Designing a minibinder against an Immunity protein 35 domain

A tyrosine sits in a loop of the Immunity protein 35 domain-containing protein from Streptomycetaceae, at a site that also offers nonpolar side chains, arginines and accessible backbone. This protein was the target for an 83-residue minibinder.

Target sequence: MLTEEDARRLVLAEIDAVRDRVEYDLEIQQVEALPFGWIFYWGAVRDGRRGQRPPLGGNGPFLVDRENERLIGLPTCAPVARQIADYERRLRREAHARNLAAKQAAQQCGTAPPPSATEST

Starting binder: MSEEEKKIIEELAPKVIEVLKKRFPEAEEIKIIGAHLQKSEPDYDEFLYWAKIKYKEEPNQLIQWVIVRKKKSGEYEIEFLIP

Co-folded model of the target and the binder:
């Protein structure tokens, strides 16, 4: 399970891969907490030496999952909120698949799975 | 920025917009908000463009960086900056 500091380090490593493609220093500019992890917004460090200003922000933000340690670059081709919702649906599908696999494995070993005490299907 | 650099940036801008519209068909607005020459190589000049991508449902603007290489042959290569 990642800490926010661990997640920041992962994002900085991904941004560093872009560093040779642009003439700017790059930084994390904003972090938003989510139930499952974080969203990291990043961009060019403002540098007065150029007189020209790079835009605020870089390409799309990074989503980091705390538990499975997944790092996902969110493209600019869709709203961020929609992409977060899509990721949450992915997590629910993965959780359902794990529960089904555990039930099937228990049935093959002759162990009945415990009855579900929670949410309907 | 030199007048020559500015002229090339303006020449390339319609092509950059065309490619962005194709890639971002759901965008309500696409606008180039900046560009500059990034580096010169023996066989090409490289430009960096910034484009604002606006969606109806998104209150915040998103920024797409676009790299354009102008070859000495007169050809252009357009690359979206993706990690």
């Amino acid at each position: 399970m990642l800490t926010e500091e661990d997640a920041r380090r992962l994002v900085l490593a991904e941004i560093d891969a872009v560093r040779d493609r642009v003439e700017y220093d790059l930084e994390i500019q904003q972090v938003e907490a989510l139930p499952f992890g974080w969203i990291f917004y990043w961009g060019a460090v403002r540098d007065g030496r150029r007189g020209q200003r790079p835009p605020l922000g870089g390409n799309g933000p990074f989503l980091v999952d705390r538990e499975n340690e997944r790092l996902i670059g969110l493209p600019t081709c869709a709203p961020v909120a929609r992409q977060i919702a899509d990721y949450e649906r992915r997590l629910r599908r993965e959780a359902h698949a794990r529960n089904l696999a555990a039930k099937q494995a228990a049935q093959q070993c002759g162990t009945a799975p415990p009855p579900s005490a929670t949410e309907s299907t | 920025m030199s007048e020559e650099e500015k002229k090339i940036i303006e020449e390339l801008a319609p092509k950059v917009i065309e490619v962005l519209k194709k890639r971002f068909p759901e965008a309500e607005e696409i606008k180039i908000i900046g560009a500059h020459l990034q580096k010169s190589e023996p066989d090409y000049d490289e430009f960096l463009y910034w484009a604002k991508i606006k969606y109806k449902e998104e209150p915040n603007q998103l920024i797409q960086w676009v790299i354009v290489r102008k070859k000495k042959s007169g050809e252009y290569e357009i690359e979206f900056l993706i990690p």

All complexes described here were modeled, and every binding outcome is a prediction drawn from them rather than a measurement.

That tyrosine, target Y24, initially met binder H36 and W50. Binder W65 lay against target V22 and L26, while binder Y55 reached the target loop from T76 to P79. Each design was built on the best design so far and compared with it, and replacements were carried forward only where stated.

1. The first design combined H36V, L48M and Q64Y in the binder's strands. H36 had hydrogen-bonded to target E23 and Y24, L48 had touched V22, and Q64 had hydrogen-bonded to N59 and T76. The set was expected to hurt binding greatly, and no reliable complex emerged. Losing polar partners may have mattered, but no replacement could be singled out.

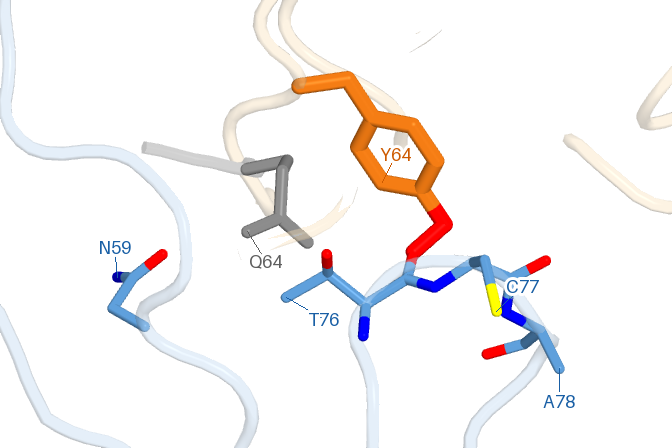
Q64Y is shown near target N59, T76 and C77, with the old side chain gray, the new one orange and target residues blue. The close-ups each come from a single predicted structure, whose polar contacts are dashed; the discussion ignores those that don't recur across predictions.

2. I82M and P83N altered the binder's tail, where I82 had grazed target N59 and P83 had rested on F62. The pair was expected to help and was kept. M82 reached target V18, W42 and F62, while N83 hydrogen-bonded to T76. Either methionine's flexible reach into a nonpolar patch or the new polar contact could explain the gain.

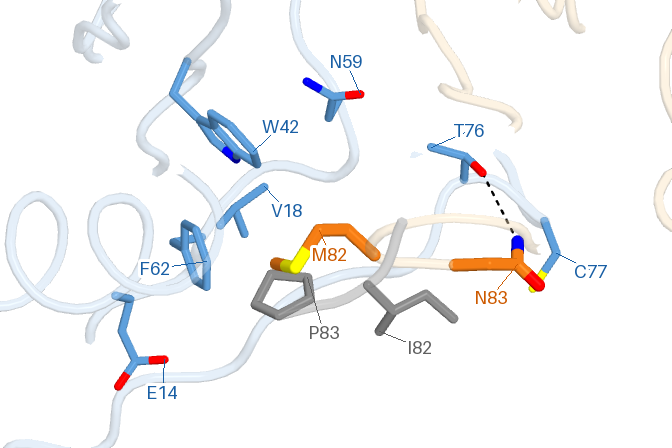
I82M and P83N are shown with target V18, W42, F62 and T76.

3. Next came A13S, E58D and S73N. Of these binder positions, only loop residue E58 had steadily touched the target, at V80 and its backbone. Expected to help, all three were carried forward. D58 packed against target P79 and V80 and hydrogen-bonded to the backbone of V80 and A81, while binder E57 gained a salt bridge to target R82. The shorter acid may have seated the loop better, although its effect was not isolated.

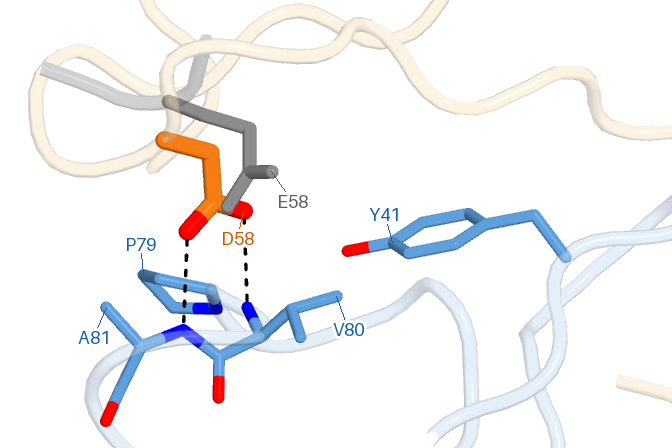
E58D is shown beside target P79, V80 and A81.

4. L37Y, W50Y and L62N changed three binder strands. The L37 backbone had hydrogen-bonded to target R50, W50 had touched P54, and L62 had covered T76 and V80. Together they were expected to hurt severely. Y50 hydrogen-bonded to target Y24, but Y37 had no steady contact and N62 made little, suggesting that the new bond could not repay lost packing.

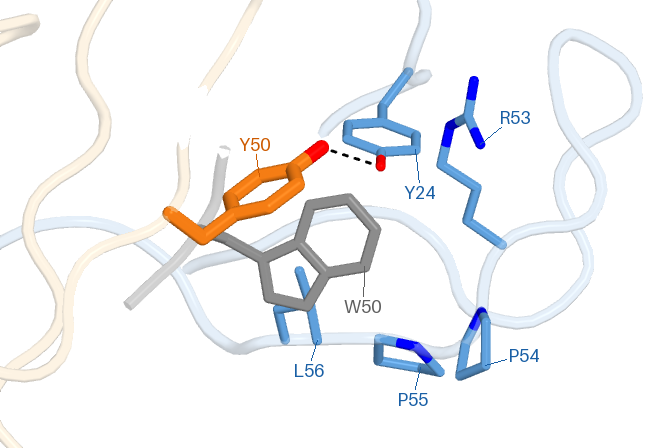
W50Y is shown with target Y24, P54 and P55.

5. H36W accompanied W65M. Binder H36 had hydrogen-bonded to target E23, Y24 and R50, and W65 had lain against V22, L26, W42 and N59. This combination was expected to hurt greatly. W36 merely packed on target Y24, and M65 no longer reached V22 or L26. Lost hydrogen bonds and a less well filled nonpolar patch were both plausible causes.

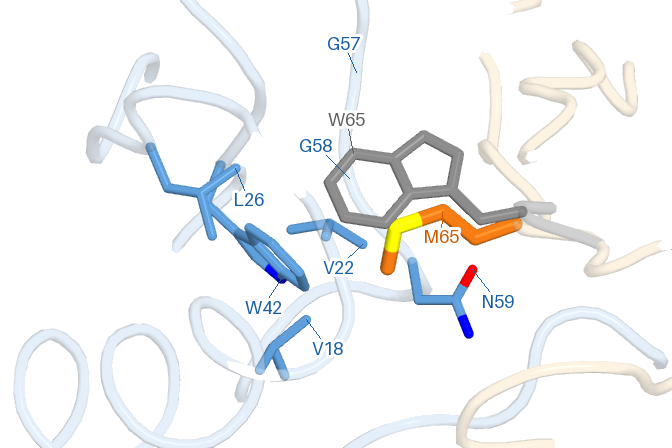
W65M is shown among target V22, L26, W42 and N59.

6. I53S and E79D shortened two strand residues of the binder. I53 had brushed target T76, and E79 had formed a salt bridge with R21. The pair was expected to hurt badly. The salt bridge survived, but binder Y55 lost some contact with target T76 and A78, and binder I63 lost its backbone bond to G58. The harm may therefore have been indirect.

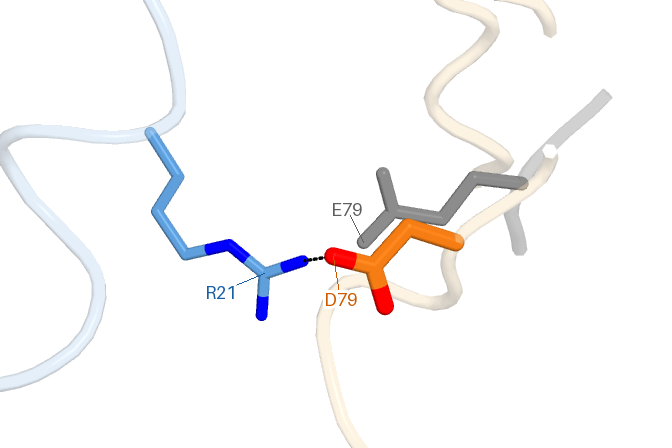
E79D is shown with target R21.

7. W50Y was paired with D58S. Binder W50 had touched target P54, while D58 had engaged P79 through A81. These replacements were expected to hurt greatly, and the binder could not be placed with confidence. Both side chains became smaller and one lost its charge, so either contact could have suffered.

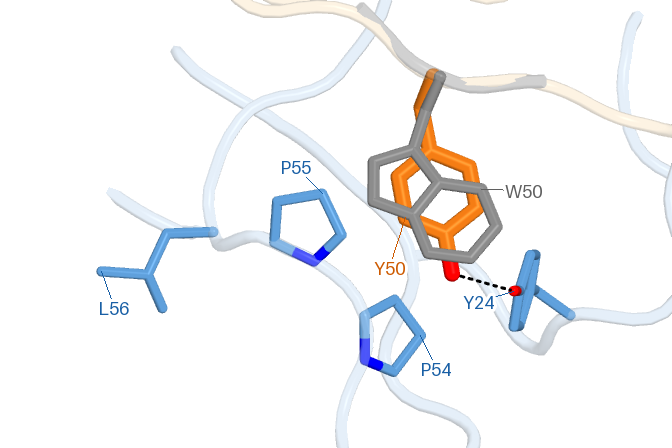
W50Y is shown near target Y24, P54, P55 and L56.

8. Y55L alone replaced the binder tyrosine that had lain along target T76 to P79, hydrogen-bonding to the backbone of T76, C77 and A78. It was expected to hurt severely, with no dependable complex. Leucine has neither a flat ring nor a hydroxyl, and this target loop probably favored their combination.

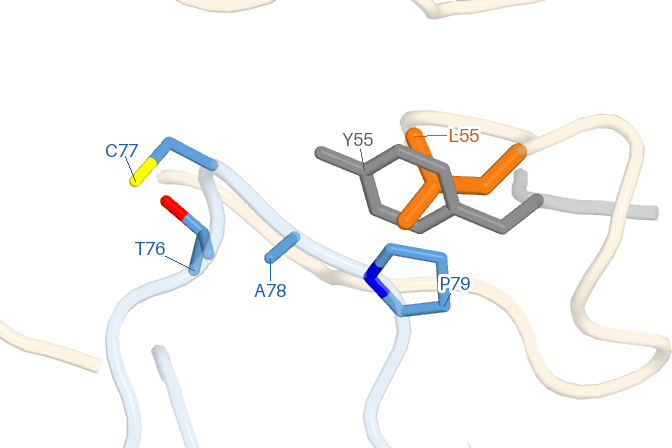
Y55L, laid onto the earlier design's pose, is shown with target T76 to P79.

9. This design carried L37D, W50I and Q64T. Binder L37 had bonded through its backbone to target R50, W50 had touched P54, and Q64 had hydrogen-bonded to N59 and T76. The trio was expected to hurt. I50 found target Y24, but D37 and T64 made only marginal contact. Threonine may have been too short to replace glutamine, though the other changes could have contributed.

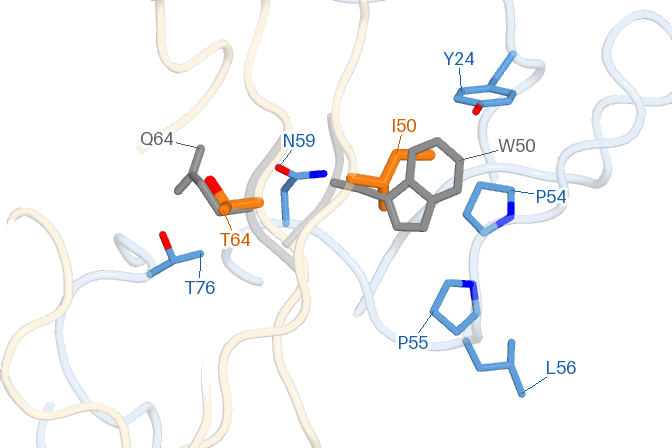
W50I and Q64T are shown with target Y24, P54, N59 and T76.

10. D58L changed only the binder aspartate that had packed on target P79 and V80 and bonded to the backbone of V80 and A81. Leucine was expected to hurt greatly, and the binder's placement became uncertain. Its side chain cannot accept hydrogen bonds from backbone amides, which was probably aspartate's role.

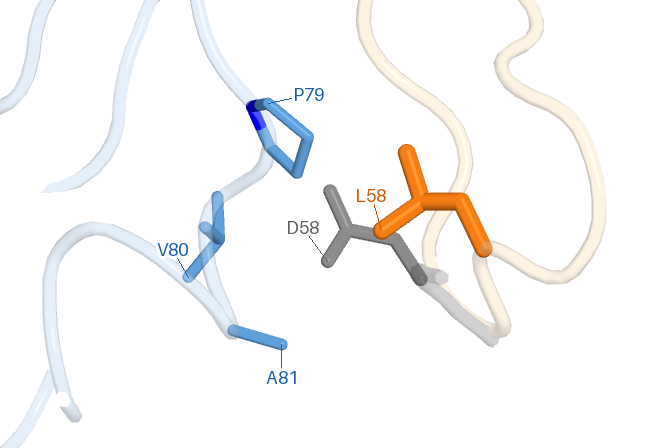
D58L, laid onto the earlier design's pose, is shown with target P79, V80 and A81.

11. Q61H replaced a binder loop residue that had no lasting target contact. Histidine was expected to help, and this became the best design so far. H61 only grazed target L56, which hardly explained the gain. Binder W50 picked up packing on target P55, and I63 on G58, so the effect may have been indirect.

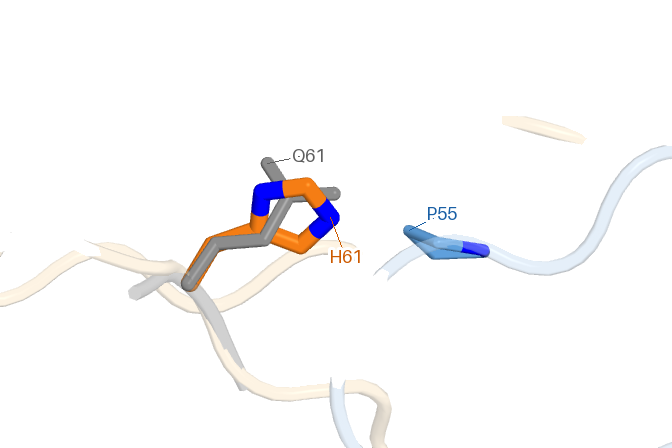
Q61H is shown near target P55.

12. E57Y and D58H replaced neighboring acids in the binder loop. E57 had touched target P79 and paired with R82, while D58 had held the backbone of V80 and A81. The change was expected to hurt greatly. Y57 lost steady contact and H58 kept only packing on P79, suggesting that rings could not stand in for these carboxylates.

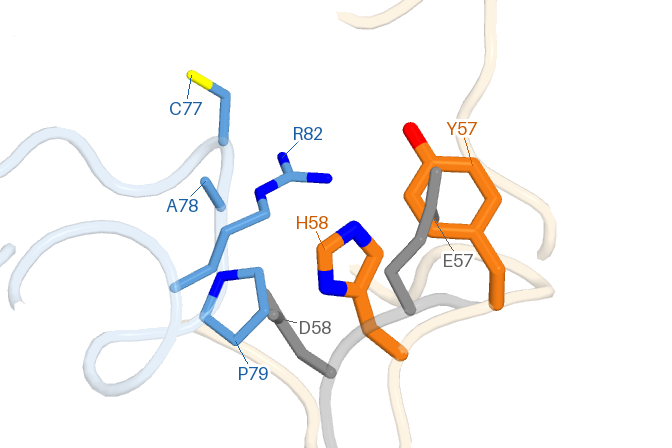
E57Y and D58H are shown with target P79 and R82, with the old binder laid onto the new pose.

13. N83H altered the binder's last residue, which had hydrogen-bonded to target T76. It was expected to make little difference and was not kept. H83 touched target N59, G60, F62 and G73 and bonded to G60 and T76, but binder M82 lost its packing on W42. Gains and losses may have canceled.

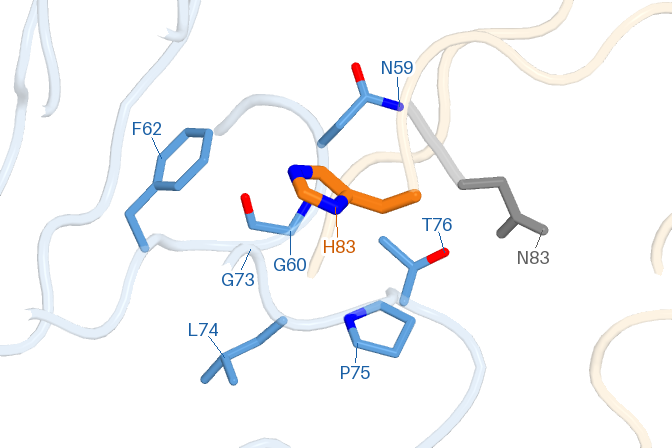
N83H is shown among target N59, G60, F62 and T76.

14. E10K, W50F and L62Y came together. Binder E10, in a helix, had no steady contact; W50 had touched target Y24, A44, P54 and P55; and L62 had covered T76 and V80. The set was expected to hurt badly. Y62 added a bond to the V80 backbone, but F50 retained only Y24 and P55, and binder E57 and D58 stopped packing on P79. The smaller ring or the disturbed loop may have been responsible.

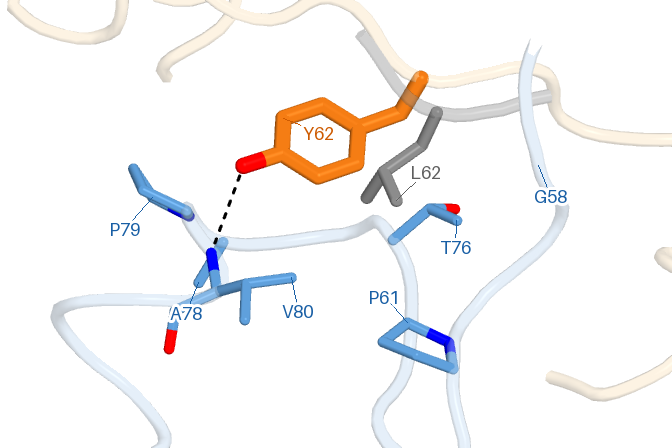
L62Y is shown with target T76, P79 and V80.

15. E57Y was then made alone, at the binder glutamate that had met target P79 and R82. It was expected to hurt. Y57 found no steady partner, and binder D58 lost its bond to target A81. The salt bridge to R82 probably helped position the neighboring residues too.

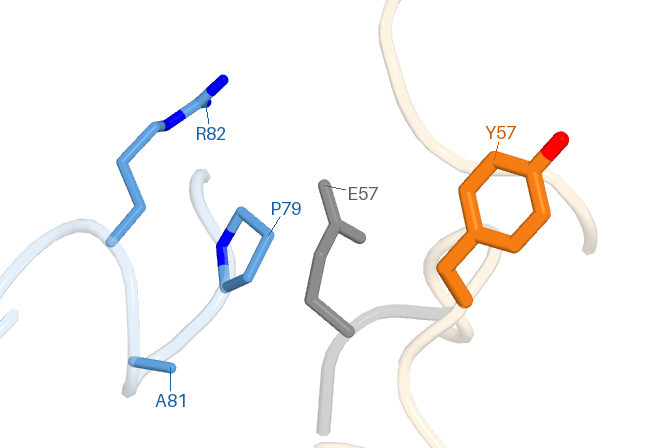
E57Y is shown beside target P79, A81 and R82.

16. H36E replaced the binder histidine that had packed against and hydrogen-bonded to target Y24 and R50. Glutamate was expected to hurt severely. E36 only skimmed target Q52 and P54, and binder Q38 lost contact with target E23. Loss of the ring, or repulsion from the acidic E23, could account for this.

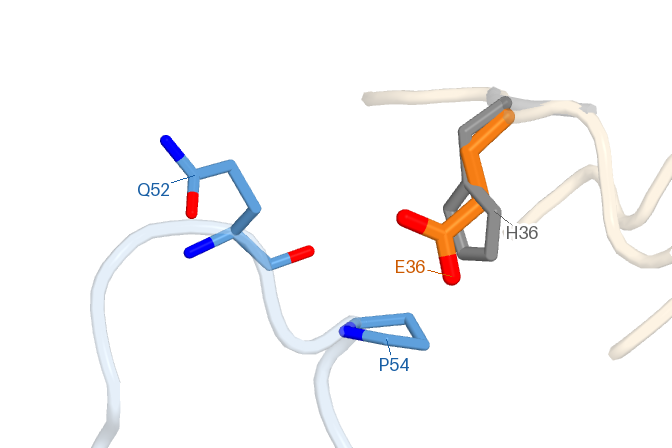
H36E is shown with target Q52 and P54, with the old binder laid onto the new pose.

17. Y55L, D58I and N60V all fell in one binder loop. Y55 and D58 had together spanned target T76 to A81, whereas N60 had no regular partner. The replacements were expected to hurt greatly and yielded no trustworthy complex. As in designs 8 and 10, aliphatic side chains probably left the target backbone without its hydrogen-bond partners.

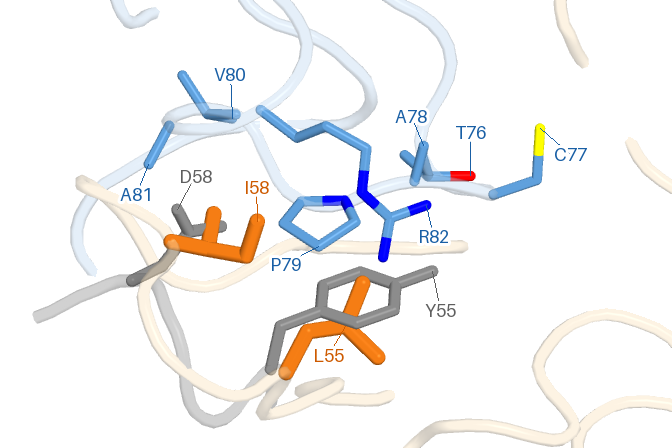
Y55L and D58I, laid onto the earlier design's pose, are shown with target T76 to R82.

18. H61Y, W65L and E79Q were combined. Binder H61 had grazed target L56, W65 had covered V22, L26, W42 and N59, and E79 had paired with R21. This set was expected to hurt greatly, and no reliable arrangement emerged. Reduced nonpolar bulk and lost charge were plausible causes that could not be separated.

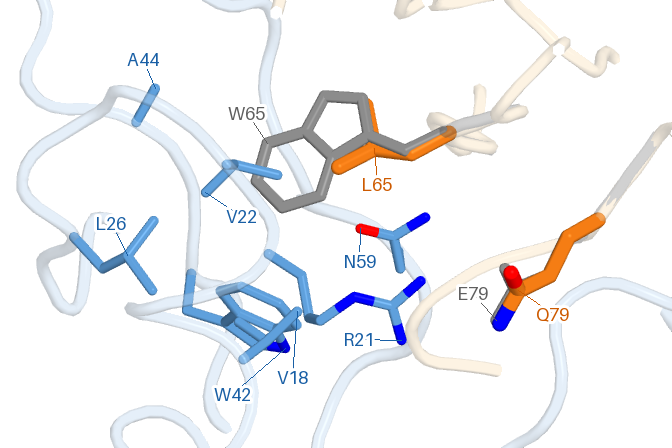
W65L and E79Q, laid onto the earlier design's pose, are shown with target R21, V22, L26 and W42.

The best design overall was design 11, which carried A13S, E58D, Q61H, S73N, I82M and P83N. Relative to the start, these replacements together were expected to help binding greatly.

Final binder: MSEEEKKIIEELSPKVIEVLKKRFPEAEEIKIIGAHLQKSEPDYDEFLYWAKIKYKEDPNHLIQWVIVRKKKNGEYEIEFLMN

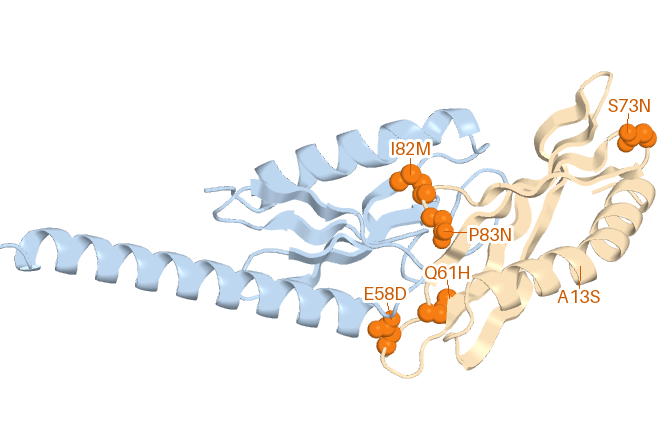
The final complex is shown with the target pale blue, the binder pale orange and side chains that differ from the start as orange spheres.

The predictions favor a binder that satisfies the target's backbone from T76 to A81, using tyrosine at binder position 55 and aspartate at 58, with glutamate at 57 facing target R82. They also favor histidine at 36 against target Y24 and R50. Single replacements support each of these choices.

Evidence from combined replacements is less certain. It points to tryptophans at binder positions 50 and 65 for broad nonpolar coverage, leucine at 62 against target V80, glutamine at 64 for T76, glutamate at 79 for R21, and methionine at 82 for V18 and W42. Histidine was preferred to glutamine at 61 for unclear reasons, while 83 accepted either asparagine or histidine. The predictions disfavor aliphatic residues at 55 and 58, tyrosine at 57, glutamate at 36 and, more tentatively, smaller side chains in place of either tryptophan.